The binder covered a largely hydrophobic patch of β-strands and an adjoining loop on an alpha-galactosidase from fabids, with a few charged side chains around the rim. The binder was a nanobody, numbered here sequentially along its chain, as is the target. All structures and binding outcomes were predicted, and no affinity measurements back them.

Target sequence: MVWAGPLSGSRLAVVLWNRCSVASTITTDWNVLGLKPNTSVSVRDLWLHEDVEGDAVSSFGAEVDPHDCKMFIFTPVATSRAEM

Starting nanobody: QVQLQESGGGLVQPGGSLRLSCAASGSISSGDIVGWYRQAPGKQREPVAISILEIITRYAEPVKGRFTISRDNAQNKVYLQMNSLKPEDTAVYYCWLLKPDEEPESWGQGTQVTVSS

At the start, the nanobody's CDR2 lay across target W3, W17, W47 and M71, while CDR3 reached target L7, S8, L46 and I73. Framework Y37 hydrogen-bonded to the target's H49 and to the backbone of its L46 and W47. Each candidate was built on the baseline, the best design up to that point, and compared with it.

The first candidate was I55Y+R58H+L98R. In CDR2, I55 had grazed target W17 and R58 had formed a salt bridge with target D68; in CDR3, L98 had rested on target L7 and I73. This binder was predicted to underperform the baseline. It could not be placed reliably, but losing a salt bridge and putting charge against hydrophobic residues were plausible costs.

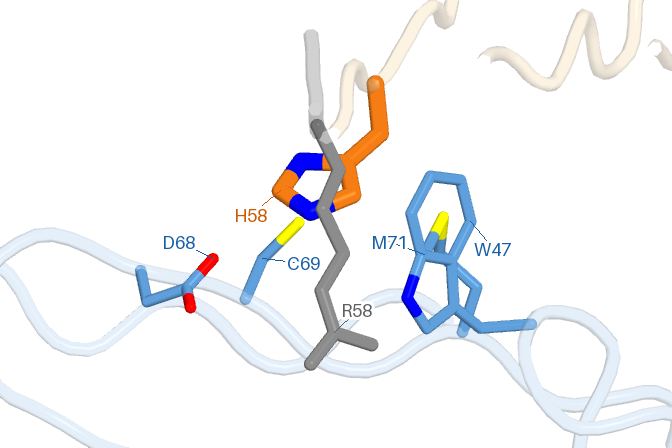
R58H is shown near target W47, D68, C69 and M71, with the old side chain gray, the new one orange and target residues blue. In every panel, a dashed line is a polar contact in that particular model; the discussion ignores those that don't recur across predictions.

G31S+R58K+L98Y+P100A revisited positions 58 and 98, along with G31, which had no steady contact, and P100, which met target L7 and S8. The set made for a better predicted binder and became the baseline. K58 kept the salt bridge and added a hydrogen bond to the target's C69 backbone. Y98 lay against target L46 and I73 and hydrogen-bonded to R11, suggesting that a ring with a polar tip suited this boundary, though no substitution was tested alone.

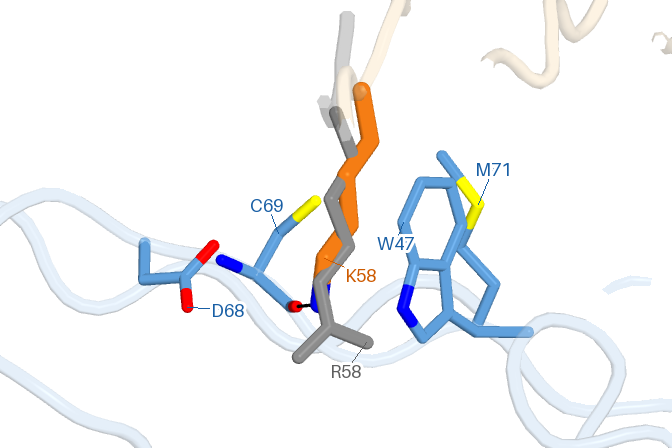
R58K is shown with target W47, D68, C69 and M71.

In I33F+E102N, the old CDR1 isoleucine had touched only target L46, and E102 had bonded through its backbone to target R11. The pair was a predicted improvement and was carried forward. F33 spread across target W3, A13, V15, L46 and M71, whereas N102 only brushed S8. The larger ring probably filled hydrophobic space that isoleucine had left open.

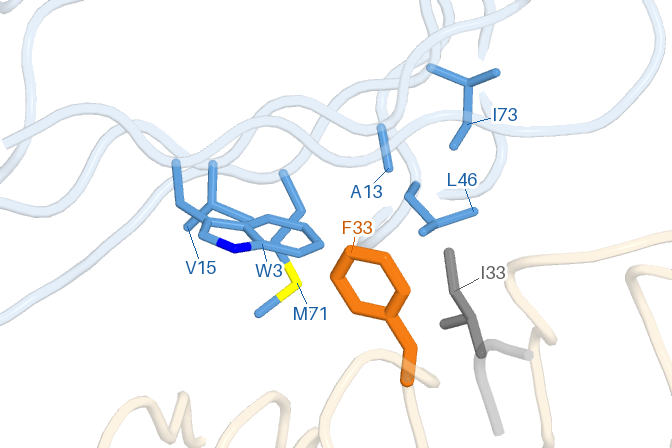
I33F is shown among target W3, A13, V15, L46, M71 and I73.

Y98L+N102D+P104G replaced the tyrosine bonded to target R11 and residues that skimmed target S8 and R11. The candidate fell short of the baseline in predicted binding. L98 kept hydrophobic contact but could not bond to R11, and binder W96 and E105 lost their hydrogen bonds to target H49. CDR3 may have been less well anchored.

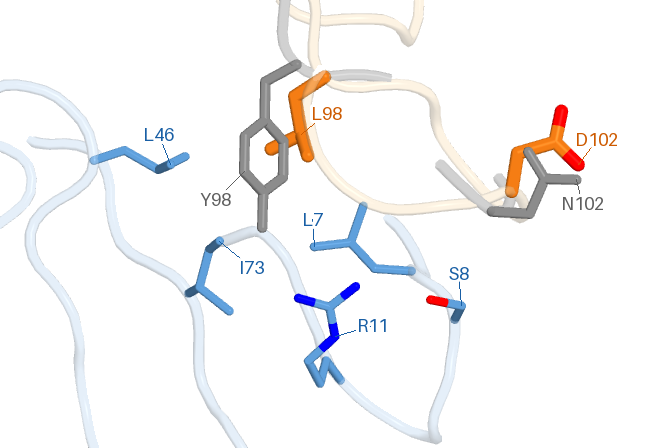
Y98L and N102D are shown with target L7, S8, R11, L46 and I73.

F33I+I50D+A100L changed the broadly seated F33, along with I50, which lay on target W47 and M71, and A100, now against target L7. The result was a far worse predicted binder. I33 reached only M71, and D50 put a carboxylate against nonpolar side chains, where shedding its water was probably costly.

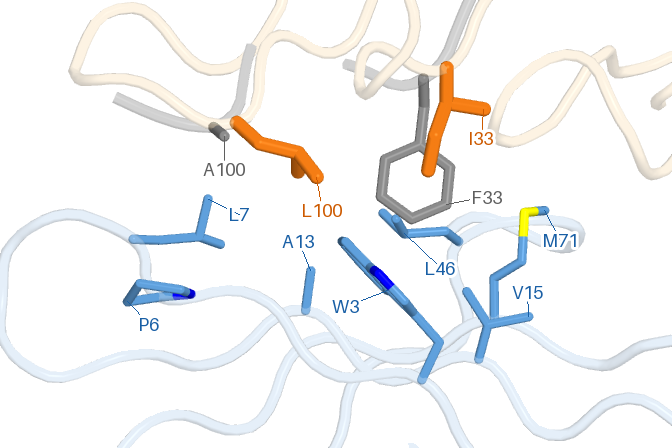
F33I and A100L are shown with target W3, P6, L7, A13, V15, L46 and M71.

S31N+Y98V+A100G+D101E altered residues touching target W3, R11, L7 and, faintly, S8, respectively. The prediction was a large setback. V98 met only L7, giving up R11, L46 and I73, and G100 made only glancing contacts. A new backbone bond from E101 to target P6 apparently could not offset the smaller side chains.

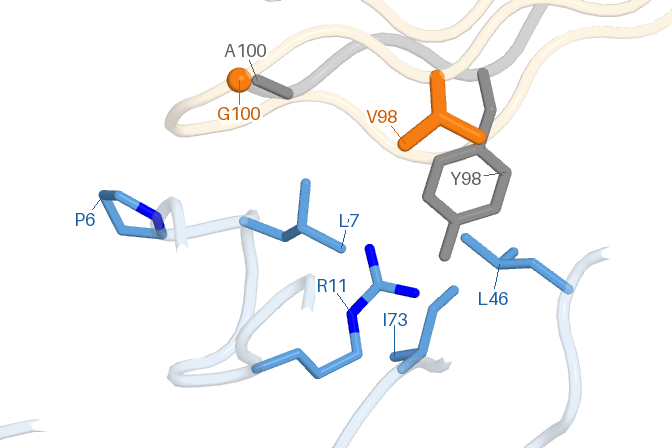
Y98V and A100G are shown with target P6, L7, R11, L46 and I73.

I55D+T57I changed I55, by then resting on target W17, and T57, which skimmed target C69. This binder was expected to underperform the baseline. D55 only grazed W17, I57 had no steady contact, and binder F33 lost touch with target W3, V15 and M71. Looser hydrophobic packing may have been responsible.

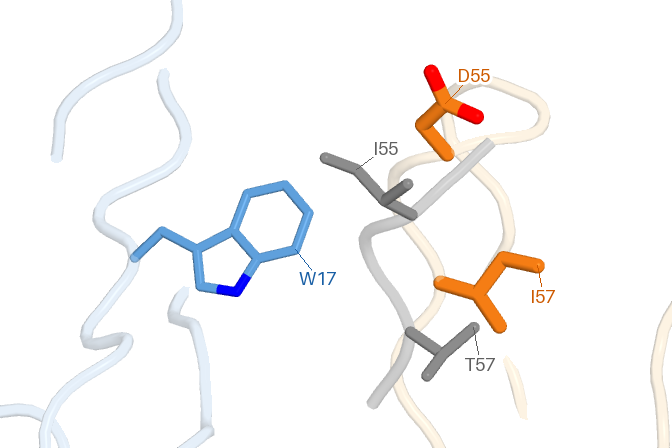
I55D and T57I are shown with target W17.

Y98W+A100T+N102H again replaced the tyrosine at target R11, plus the residues beside target L7 and S8. It made for a much poorer binder in the prediction. W98 touched L7 and I73 but missed R11 and L46, and H102 found no lasting partner. An aromatic ring alone did not seem sufficient at 98.

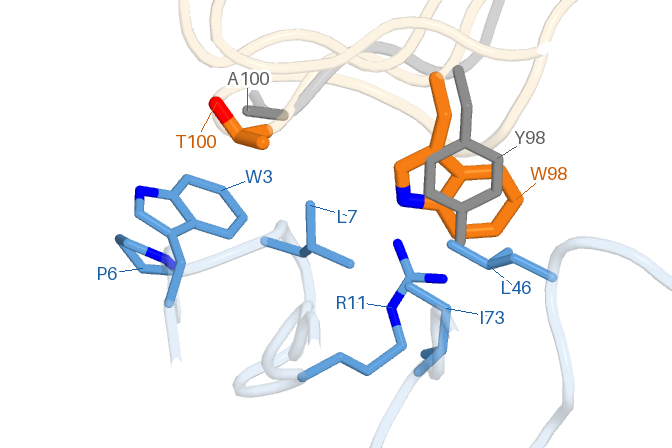
Y98W and A100T are shown with target W3, P6, L7, R11, L46 and I73.

I55D+T57I+Y59M repeated the earlier pair near target W17 and C69 and also changed Y59, which had only brushed target W47. It was a predicted improvement and became the baseline. All three new side chains made only marginal contact, while binder A60 settled against target W47, and binder D101 and N102 gained backbone bonds to target R11 and S8. Since the pair alone had lost, Y59M made the difference in this setting, although its own contacts did not explain why.

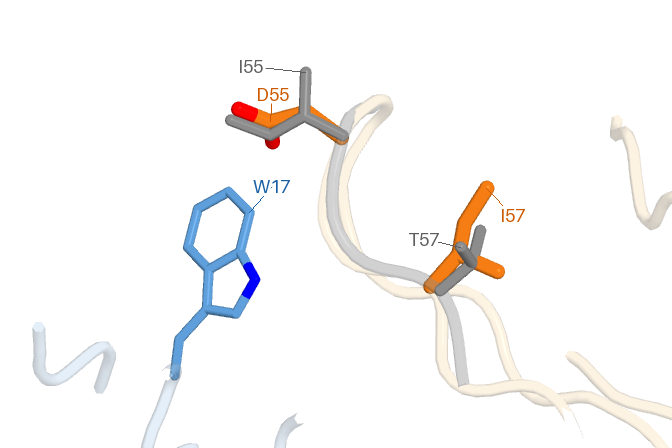
I55D and T57I are shown beside target W17.

I50R+Y98V+D101M+E105L replaced I50, on target W47 and M71, and CDR3 residues that hydrogen-bonded to target R11, S8 and H49. The candidate was predicted to trail the baseline by a wide margin. No trustworthy pose emerged; charge in a hydrophobic spot and the removal of polar anchors were both possible causes.

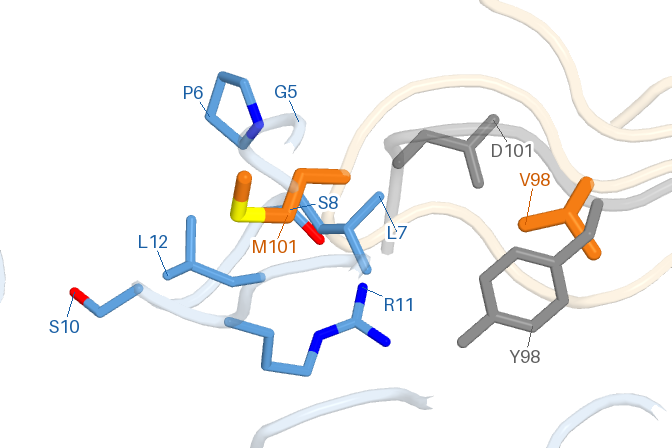
Y98V and D101M, laid onto the earlier design's pose, are shown with target G5, P6, L7, S8, S10, R11 and L12.

S31R+F33A+L53F+A100L changed S31 and L53, both near target W3, the central F33, and A100 on target L7. Together they made for a worse predicted binder. A33 scarcely reached target L46, but F53 extended onto target A13 and V15, and R31 bonded to the target's P6 backbone. The new ring may have partly covered for the missing one.

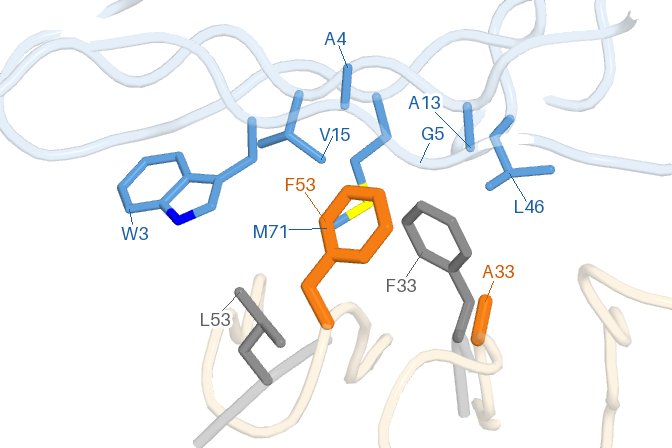
L53F and F33A are shown with target W3, A4, G5, A13, V15, L46 and M71.

D55L+I56L+Y98K+N102D altered D55 and I56, beside target W17, and Y98 and N102, bonded to target R11 and S8. This was a major predicted setback. L55 and D102 had no steady contacts, L56 traded V15 for W3, and K98 brought a positive charge close to R11, probably replacing a hydrogen bond with repulsion.

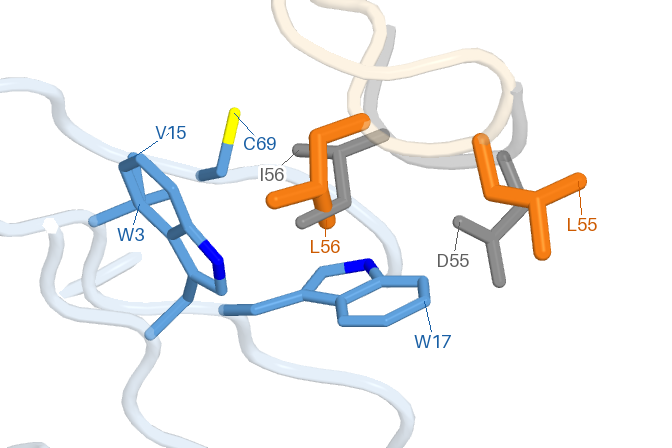
I56L and D55L are shown with target W3, V15, W17 and C69.

I50L+I52R+A100G replaced residues resting on target W47 and M71, on W3, and on L7, respectively. The binder was computed to fall far below the baseline. L50 and R52 kept their predecessors' partners, but G100 gave up L7, and binder F33, K58 and W96 each lost an interaction. Small shifts may have spread across the interface, though the contacts identified no single cause.

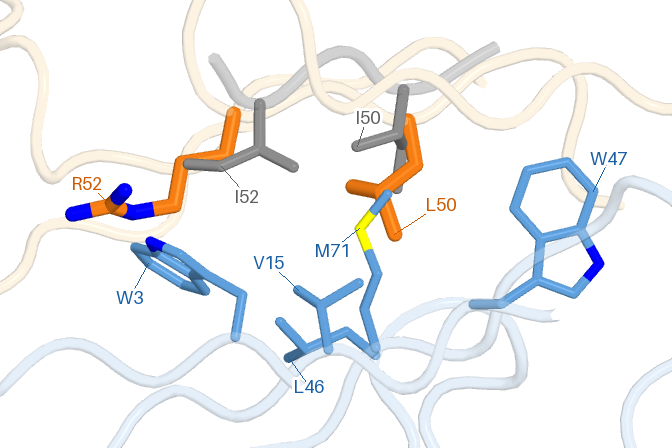
I50L and I52R are shown with target W3, V15, L46, W47 and M71.

F33W+L53N+E105I changed the ring on target A13, V15, L46 and M71, the leucine on target W3, and the glutamate bonded to target H49. Predicted binding was far worse. The complex could not be modelled with confidence; tryptophan may have been too bulky, or the other substitutions may have removed useful interactions.

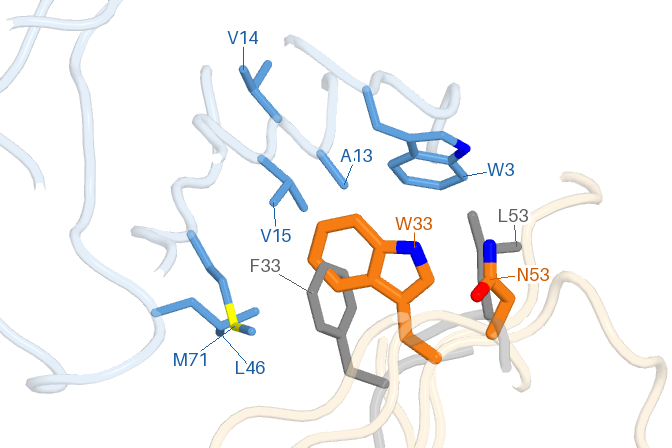
F33W and L53N are shown with target W3, A13, V14, V15, L46 and M71.

I52R+I56L+Y98W replaced isoleucines on target W3, V15 and W17, and the tyrosine at target R11. It was a large setback by prediction. There was no dependable pose to interpret, though each substitution had already appeared in a losing candidate.

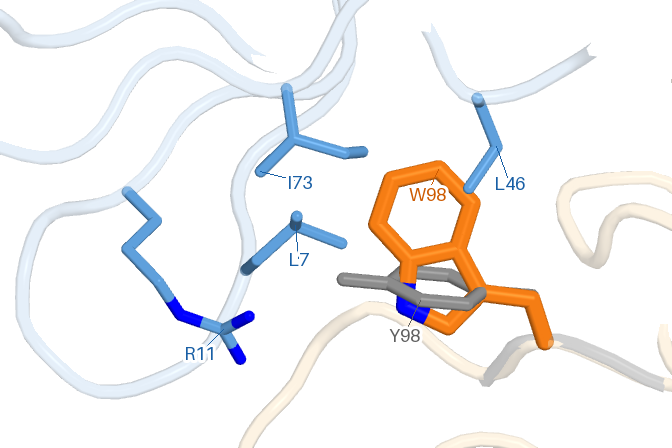
Y98W, laid onto the earlier design's pose, is shown with target L7, R11, L46 and I73.

L53M+D101Y changed L53, on target W3, and D101, whose backbone bonded to target S8 and R11. This binder was predicted to underperform the baseline. M53 kept W3 and Y101 leaned on target P6, but the hydrogen bonds from positions 101 and 102 disappeared, suggesting that the loop had shifted.

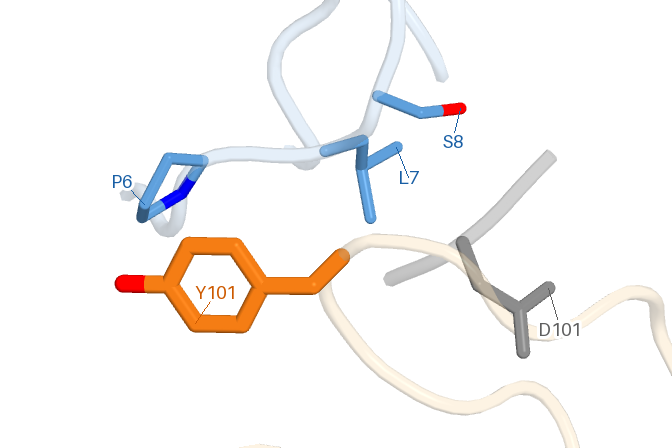
D101Y is shown with target P6, L7 and S8.

L53Y+I56Y+Y98L+N102D replaced residues on target W3, V15 and W17, and those bonded to target R11 and S8. It made for a far weaker predicted binder. Y53 kept W3, but Y56 only skimmed the surface, L98 retained just L46, and D102 hardly met S8. Both loops seemed less well seated.

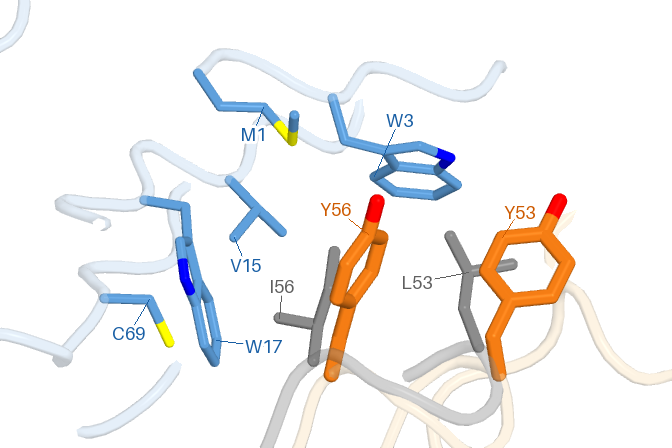
I56Y and L53Y are shown with target M1, W3, V15, W17 and C69.

The best design overall carried G31S+I33F+I55D+T57I+R58K+Y59M+L98Y+P100A+E102N. It was predicted to bind far better than the start, with moderate confidence in its modelled interface.

Final nanobody: QVQLQESGGGLVQPGGSLRLSCAASGSISSSDFVGWYRQAPGKQREPVAISILEDIIKMAEPVKGRFTISRDNAQNKVYLQMNSLKPEDTAVYYCWLYKADNEPESWGQGTQVTVSS

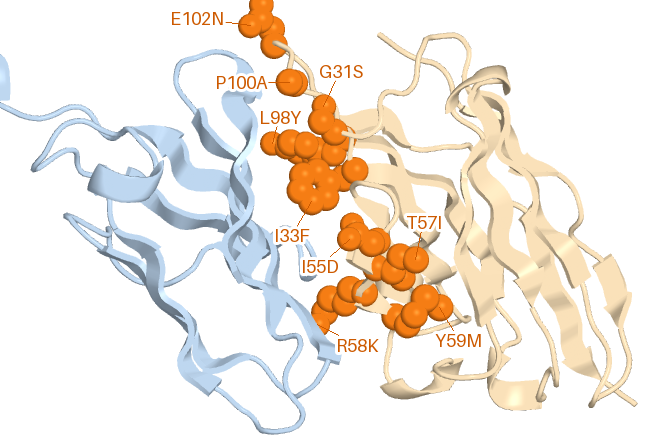
The whole final complex is shown with the target pale blue, the binder pale orange and side chains that differ from the start as orange spheres.

The predictions favored a hydrophobic center with well-matched polar groups at its edge. On the binder, that meant phenylalanine at 33 over target A13, V15, L46 and M71, and aliphatic residues at 50, 52, 53 and 56 against target W47, M71, W3, V15 and W17. Tyrosine at 98 joined the hydrophobic patch to target R11, and lysine at 58 paired with target D68. Binder A100, D101 and N102 held the target's L7, S8 and R11, while binder Y37, W96, E105 and W107 gathered around target H49. Methionine at 59 helped alongside D55 and I57, for unclear reasons.

The predictions disfavored charge at binder positions 50 and 52, positive charge facing target R11, glycine at 100, and every tested replacement of F33 or Y98. Because these substitutions always came in groups, each warning remained an inference from recurring patterns.